Side-chain swaps in a nanobody against an Hsp20 family protein

The target was an Hsp20/alpha crystallin family protein from a Deltaproteobacteria bacterium: MAEERKRVVVPMVNMMHDDGDTGLRIEVDLAGASKDSIELDMGTAGFCVRAEADSFRYESCFMLAHEVKPQEAKARFESGLLTVTVPFRESIHGHKVSIQ

The starting nanobody, numbered sequentially along its chain, was: QVQLQESGGGLVQPGGSLRLSCAASGDTSGVGFFGWYRQAPGHQRELVAVKIDEDREFYTESVKGRFTISRDNARKMVYLQMNSLKPEDTAVYYCNAAGAGEGGNSPFYVAYWGQGTQVTVSS

The two are predicted to dock like this:
Amino acid sequence: MAEERKRVVVPMVNMMHDDGDTGLRIEVDLAGASKDSIELDMGTAGFCVRAEADSFRYESCFMLAHEVKPQEAKARFESGLLTVTVPFRESIHGHKVSIQ
Amino acid sequence: QVQLQESGGGLVQPGGSLRLSCAASGDTSGVGFFGWYRQAPGHQRELVAVKIDEDREFYTESVKGRFTISRDNARKMVYLQMNSLKPEDTAVYYCNAAGAGEGGNSPFYVAYWGQGTQVTVSS
């Protein structure tokens, strides 16, 4: 049995609305990670990420303030940065409610 | 306000199984994440399993293949089935619920924790 495992680091995350407020752009700092090691699991209310570096690994889950359409998420990894775009499930601007 | 109540902890031999339960009560309408975390003496609280949505789960590497998180939305229950338990699984296990605090563009969220249930794996 291995007695020692890599230290787990929580990556820095930046989230912002896209142009037009139809979805999120999420930036995850995975500096040092190999692209082939990245796993991104997107749900409607959050996501989890795992990645391996030489002497440590990333493993964490993050909440989203609004529900998204995870099946429409797109991810790109370049220069240590994982960039994810995902549309919101419903409009975030609210709506009028009819009174009966 | 969400309240969480864990049950199912106890003493078990290596190789044994336990099933943890977490009952959620109060206003759960905004909860999007349920999860289990654990804390052993001398260690910081660590992620064990998160139910990301109804079809997606996330597990820390040391429990993958041995633990299963599940959720019963109708009963407001979250479970952690723990099989093939090892001494290094000994910890206080915490149920966690988190969700958006307000709708709209706000990024803030609220997290709720149970008081924890002790799991001890020893021969």

All structures and binding outcomes described here were computed predictions, not measurements.

1. The first variant put F33I+F58I+N105G into the binder. F33 had rested on target G46, C61, F62 and M63, and F58 on target C48, R50, E59 and C61, while N105 had no steady partner. The modelled interface deteriorated sharply, leaving no reliable pose. Losing two aromatic rings may have removed too much packing surface.

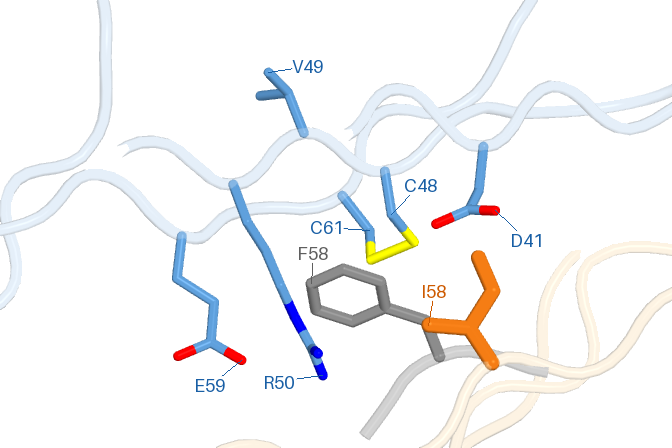
Binder swap F58I, with the old side chain gray, the new one orange, and target residues including C48, R50 and E59 blue. In every panel, a dashed line is a polar contact in that particular model; only those that persist from model to model count as bonds in the text.

2. F33W+I52T+G104I, again in the starting design, changed F33, the noncontacting G104, and I52, which lay against target D41 and C48. The interface deteriorated greatly in the model, and the binder could not be placed with confidence. Crowding at 33 or added polarity at 52 could have contributed.

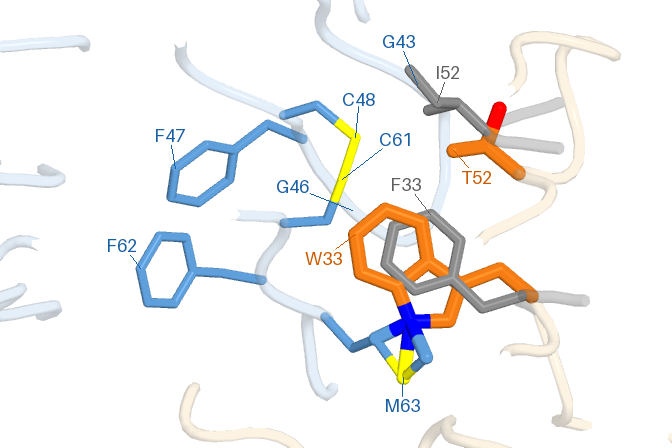
F33W+I52T beside target G46, C48 and M63.

3. F33M+I52L replaced the same two packing residues with other hydrophobic ones. The modelled interface improved greatly, and this became the best design so far. M33 kept only target G46 and M63, whereas L52 added target G46 and F47 to D41 and C48. The pair probably fitted the target's strands better, though neither swap was tested alone.

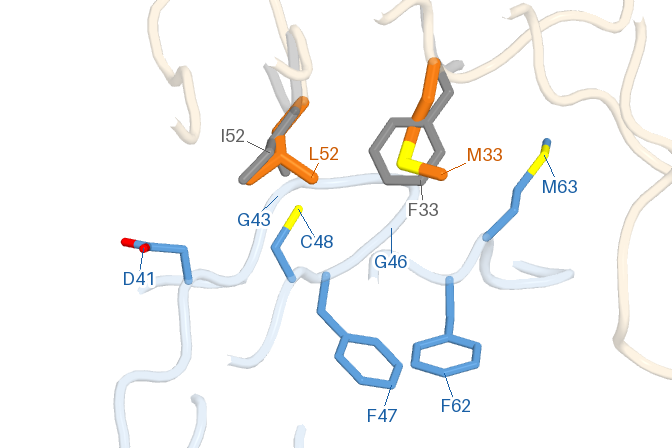
F33M+I52L near target D41, G46, F47 and M63.

4. Y109V shortened a CDR3 residue that leaned on target M63. The modelled interface was essentially unchanged, and the swap was not kept. Valine still reached M63, suggesting that this contact did not require a ring.

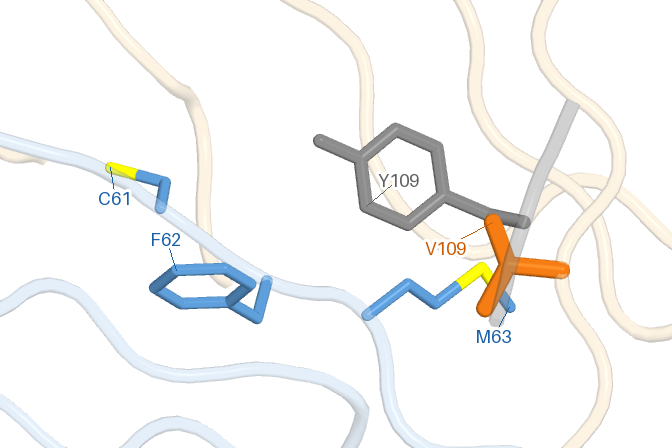
Y109V next to target C61, F62 and M63.

5. In D53L+G99R+F108L, binder D53 had hydrogen-bonded to the backbone of target T44, G99 had grazed target M63, and F108 had no lasting contact. The modelled interface deteriorated. L53 lay on target A45, and binder E54 met target T44, but binder M33 and L52 lost some packing. Leucine's side chain cannot accept a hydrogen bond, which may explain part of the decline.

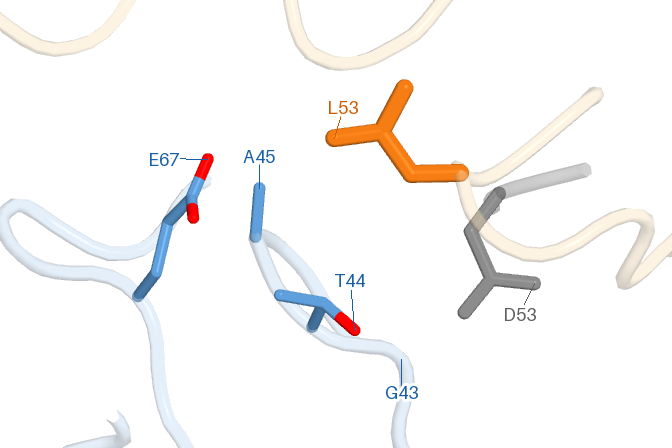
D53L beside target G43, T44 and A45.

6. F58W enlarged a CDR2 ring that by then covered target D41, C48, R50 and E59. The modelled interface improved, and the swap was carried forward. W58 spread across target E39, D41, C48, V49, R50 and C61 and hydrogen-bonded to E59, while binder E46 gained a salt bridge to target R5. The indole, a broad face with an NH donor, apparently suited this mixed nonpolar and charged patch.

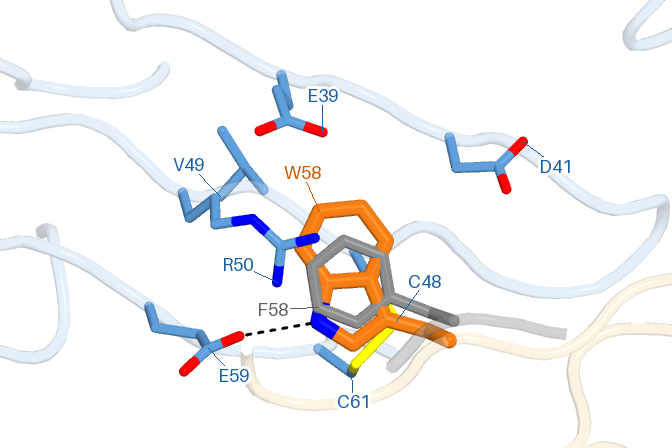
F58W among target E39, C48, R50, E59 and C61.

7. V50L+R56Y altered a valine seated on target C48 and C61 and an arginine salt-bridged to target D41. A large deterioration of the modelled interface followed, with no dependable pose. Either extra bulk at 50 or the missing charge pair could have been responsible.

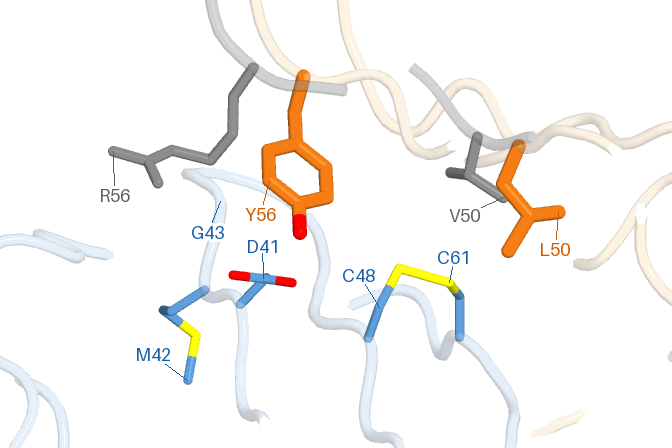
V50L+R56Y near target D41, M42, C48 and C61.

8. D53T+P107F+Y109L changed the binder's partner for target T44 and two CDR3 residues that only brushed target M15 and M63. The modelled interface deteriorated markedly. The pose shifted, with F107 on target H17, F88 and I92 and L109 on target L64 and A65. The T44 hydrogen bond disappeared, as did framework links to target V8 and R5, so the new hydrophobic contacts seemed to come at the expense of established ones.

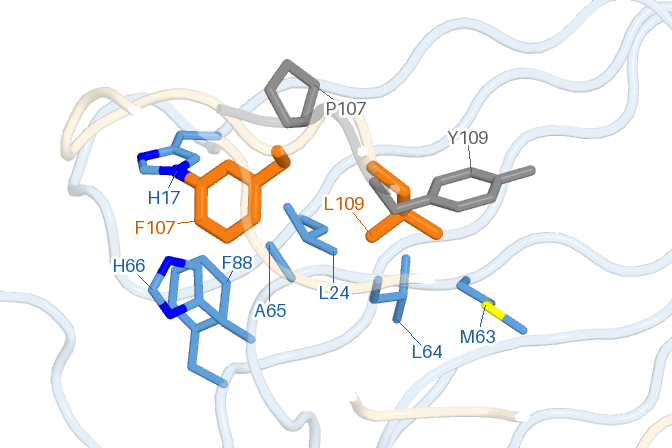
P107F+Y109L with target H17, L64, A65 and F88.

9. M33T+W58A+P107L exchanged the methionine lying on target G46, F62 and M63, the tryptophan spanning the strands, and the proline near target M15. The modelled interface deteriorated severely, and no credible placement emerged. Removal of the indole was a likely cause, though it was not isolated.

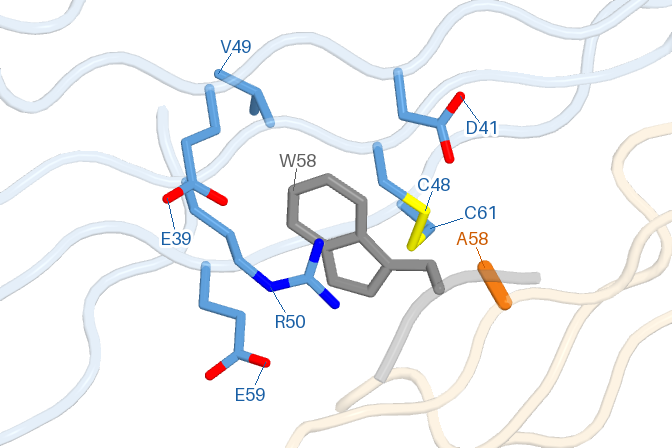
W58A facing target C48, R50 and E59.

10. G99Q added a side chain where CDR3 skimmed target M63. The modelled interface held level, and glycine was retained. Q99 also made only glancing contact with M63, so its added length apparently offered little.

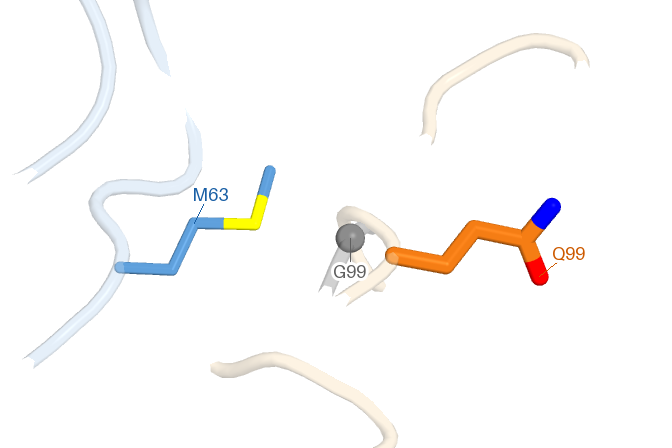
G99Q alongside target M63.

11. V50E+D53N+P107I affected the binder's contacts with target C48 and C61, the T44 backbone and, faintly, M15. In the model the interface deteriorated greatly, and the pose became uncertain. Burying a carboxylate against two cysteines would be costly, making V50E a plausible contributor.

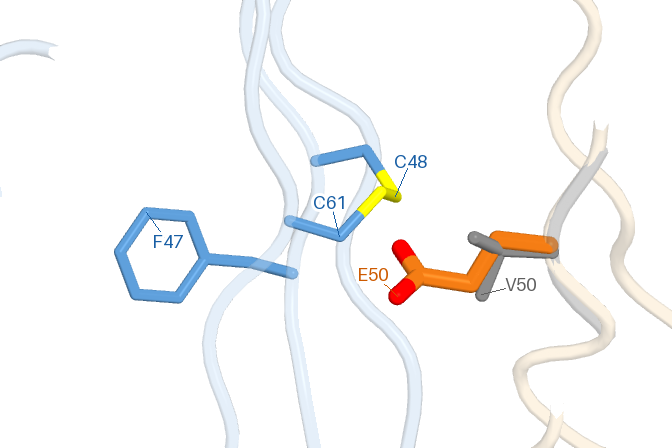
V50E, overlaid on the earlier design's pose, with target F47, C48 and C61.

12. L52V+D53E trimmed the leucine on target D41, G46, F47 and C48 and lengthened the aspartate bonded to target T44. The modelled interface stayed about the same, and neither swap was adopted. V52 kept only D41, while E53 lay against target G43 and T44 and supplemented the backbone hydrogen bond with another to T44. Polar gains may have offset lost packing.

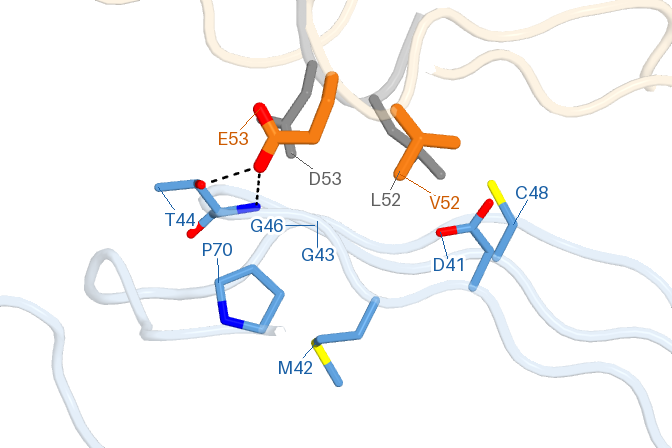
L52V+D53E near target D41, G43, T44 and C48.

13. G32V+L52F+W58Y changed a glycine just touching target A45 and M63, along with the leucine and tryptophan that shared target D41 and C48. The result was a deterioration of the modelled interface. V32 settled on A45 and M63, and Y58 hydrogen-bonded to target R50 and E59 but missed E39, V49 and C61. Binder F52 and R56 both lacked contact with D41. These losses probably outweighed the gains.

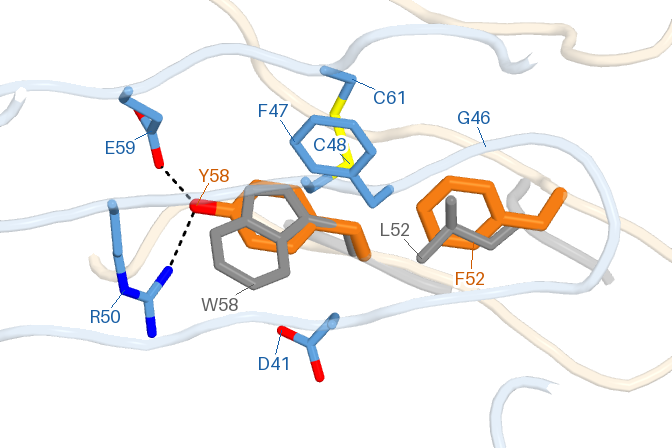
L52F+W58Y against target D41, F47, R50 and E59.

14. W58L put an aliphatic side chain in place of the indole that covered target C48 and R50 and bonded to E59. The modelled interface deteriorated steeply. L58 reached only target D41, C48 and R50 and made no hydrogen bond, suggesting that hydrophobicity alone was insufficient here.

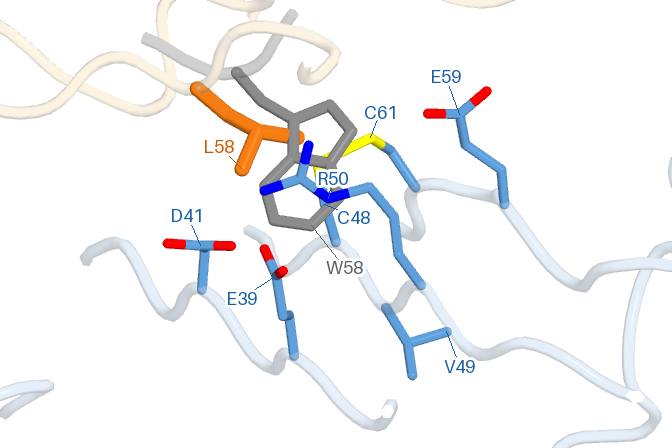
W58L among target D41, C48, R50 and E59.

15. Before M33I+A98L+S106Q, binder M33 sat on target G46, F62 and M63, A98 scarcely reached M63, and S106 had no regular partner. The modelled interface improved, and all three swaps entered the best design so far. L98 packed against M63, I33 lightly touched target A45, G46, C61 and F62, and Q106 remained unengaged. Better cover of the nonpolar M63 was a possible reason, but no swap could be credited individually.

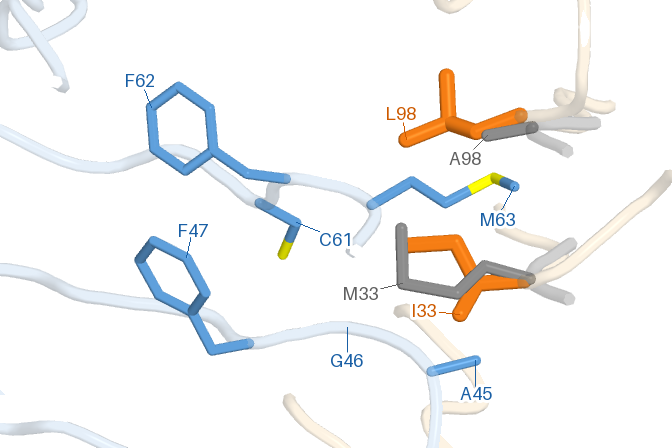
M33I+A98L around target G46, F62 and M63.

16. L52Y introduced a phenol ring where leucine met target D41, G46, F47 and C48. The modelled interface deteriorated drastically. The binder adopted a different pose, with Y52 on target F62, perhaps because tyrosine did not fit the original site.

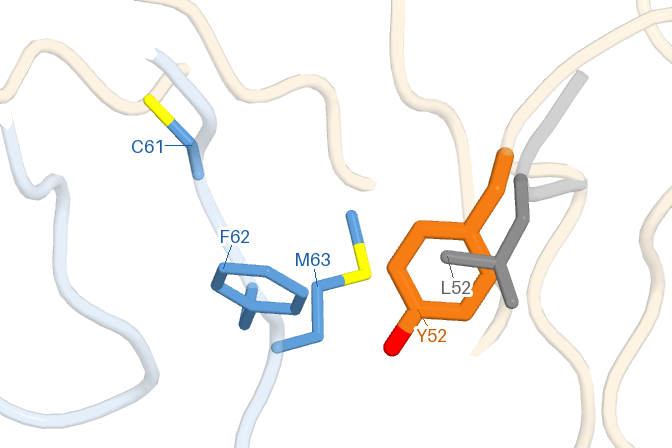
L52Y, with the earlier binder overlaid on the variant's pose, near target C61, F62 and M63.

17. V50G+Y59D+Y109H replaced the valine on target C48 and C61, a tyrosine whose backbone bonded to target R50, and the tyrosine on target M63. The modelled interface deteriorated heavily, without a trustworthy pose. A cavity at 50 was one possible explanation among several.

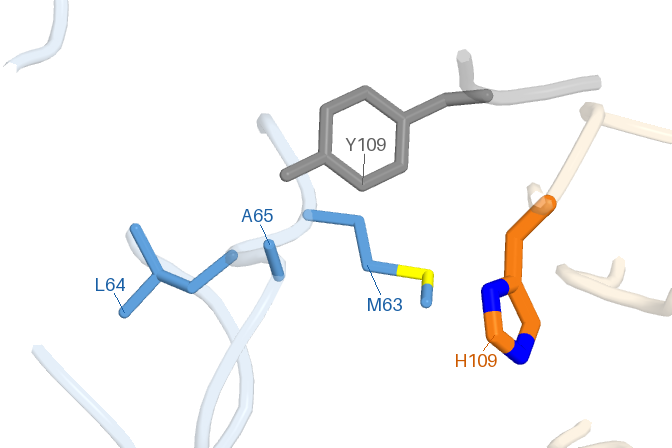
Y109H, overlaid on the earlier design's pose, beside target M63, L64 and A65.

18. V50L, now alone, added one carbon to the side chain facing target C48 and C61. The modelled interface deteriorated sharply, and no convincing pose was found. The site seemed closely matched to valine, and this swap may also have sufficed to spoil variant 7.

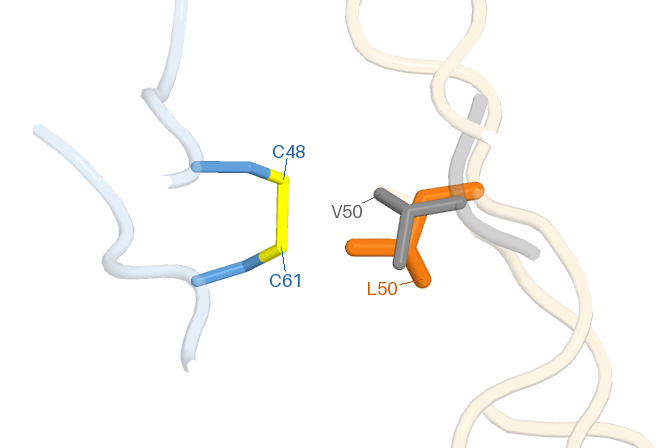
V50L opposite target C48 and C61.

19. G30Y+G32L+V50F enlarged two CDR1 glycines at the edge of target M63, together with the valine on the target cysteines. The modelled interface deteriorated by a wide margin. Y30 and L32 found no stable partners, F50 touched target C48, C61 and M63, and the framework lost packing against target V8 and S60. The larger ring may have wedged the surfaces apart, though the glycine swaps could also have mattered.

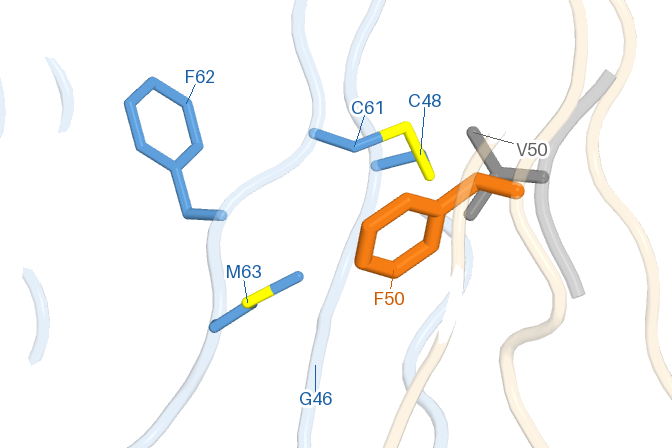
V50F with target C48, C61 and M63.

The best design overall was variant 15, carrying F33I+I52L+F58W+A98L+S106Q, with a confidently modelled interface greatly improved over the start: QVQLQESGGGLVQPGGSLRLSCAASGDTSGVGIFGWYRQAPGHQRELVAVKLDEDREWYTESVKGRFTISRDNARKMVYLQMNSLKPEDTAVYYCNALGAGEGGNQPFYVAYWGQGTQVTVSS

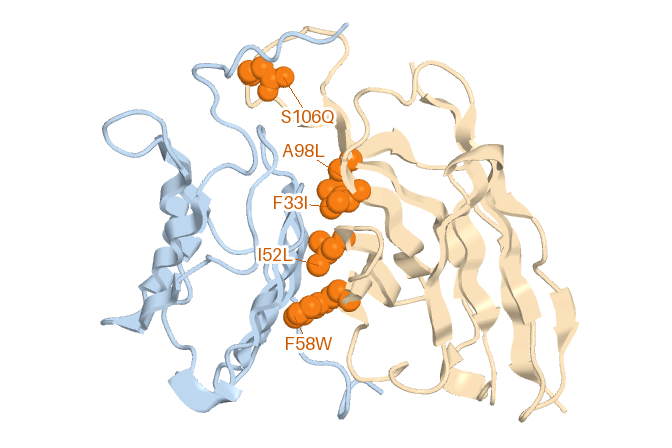
The final complex, with the target pale blue, the binder pale orange, and side chains that differ from the start as orange spheres.

The predictions favored a binder whose CDR2 fitted closely over the target strands around C48 and C61. Binder position 58 did best with tryptophan, which combined broad packing with a hydrogen bond to target E59. Position 50 favored valine, since every variant with a larger, smaller or charged residue there fared far worse, although only leucine was tested alone. Position 52 suited leucine, with valine tolerated alongside D53E.

Around this core, the predictions favored an acidic binder residue at 53 to bond with the target T44 backbone, and nonpolar surfaces at binder 33, 98 and 109 in the neighborhood of target M63. They argued against aromatic rings at 52, smaller side chains at 58, and new loop contacts that cost the framework its hold on target R5 and V8.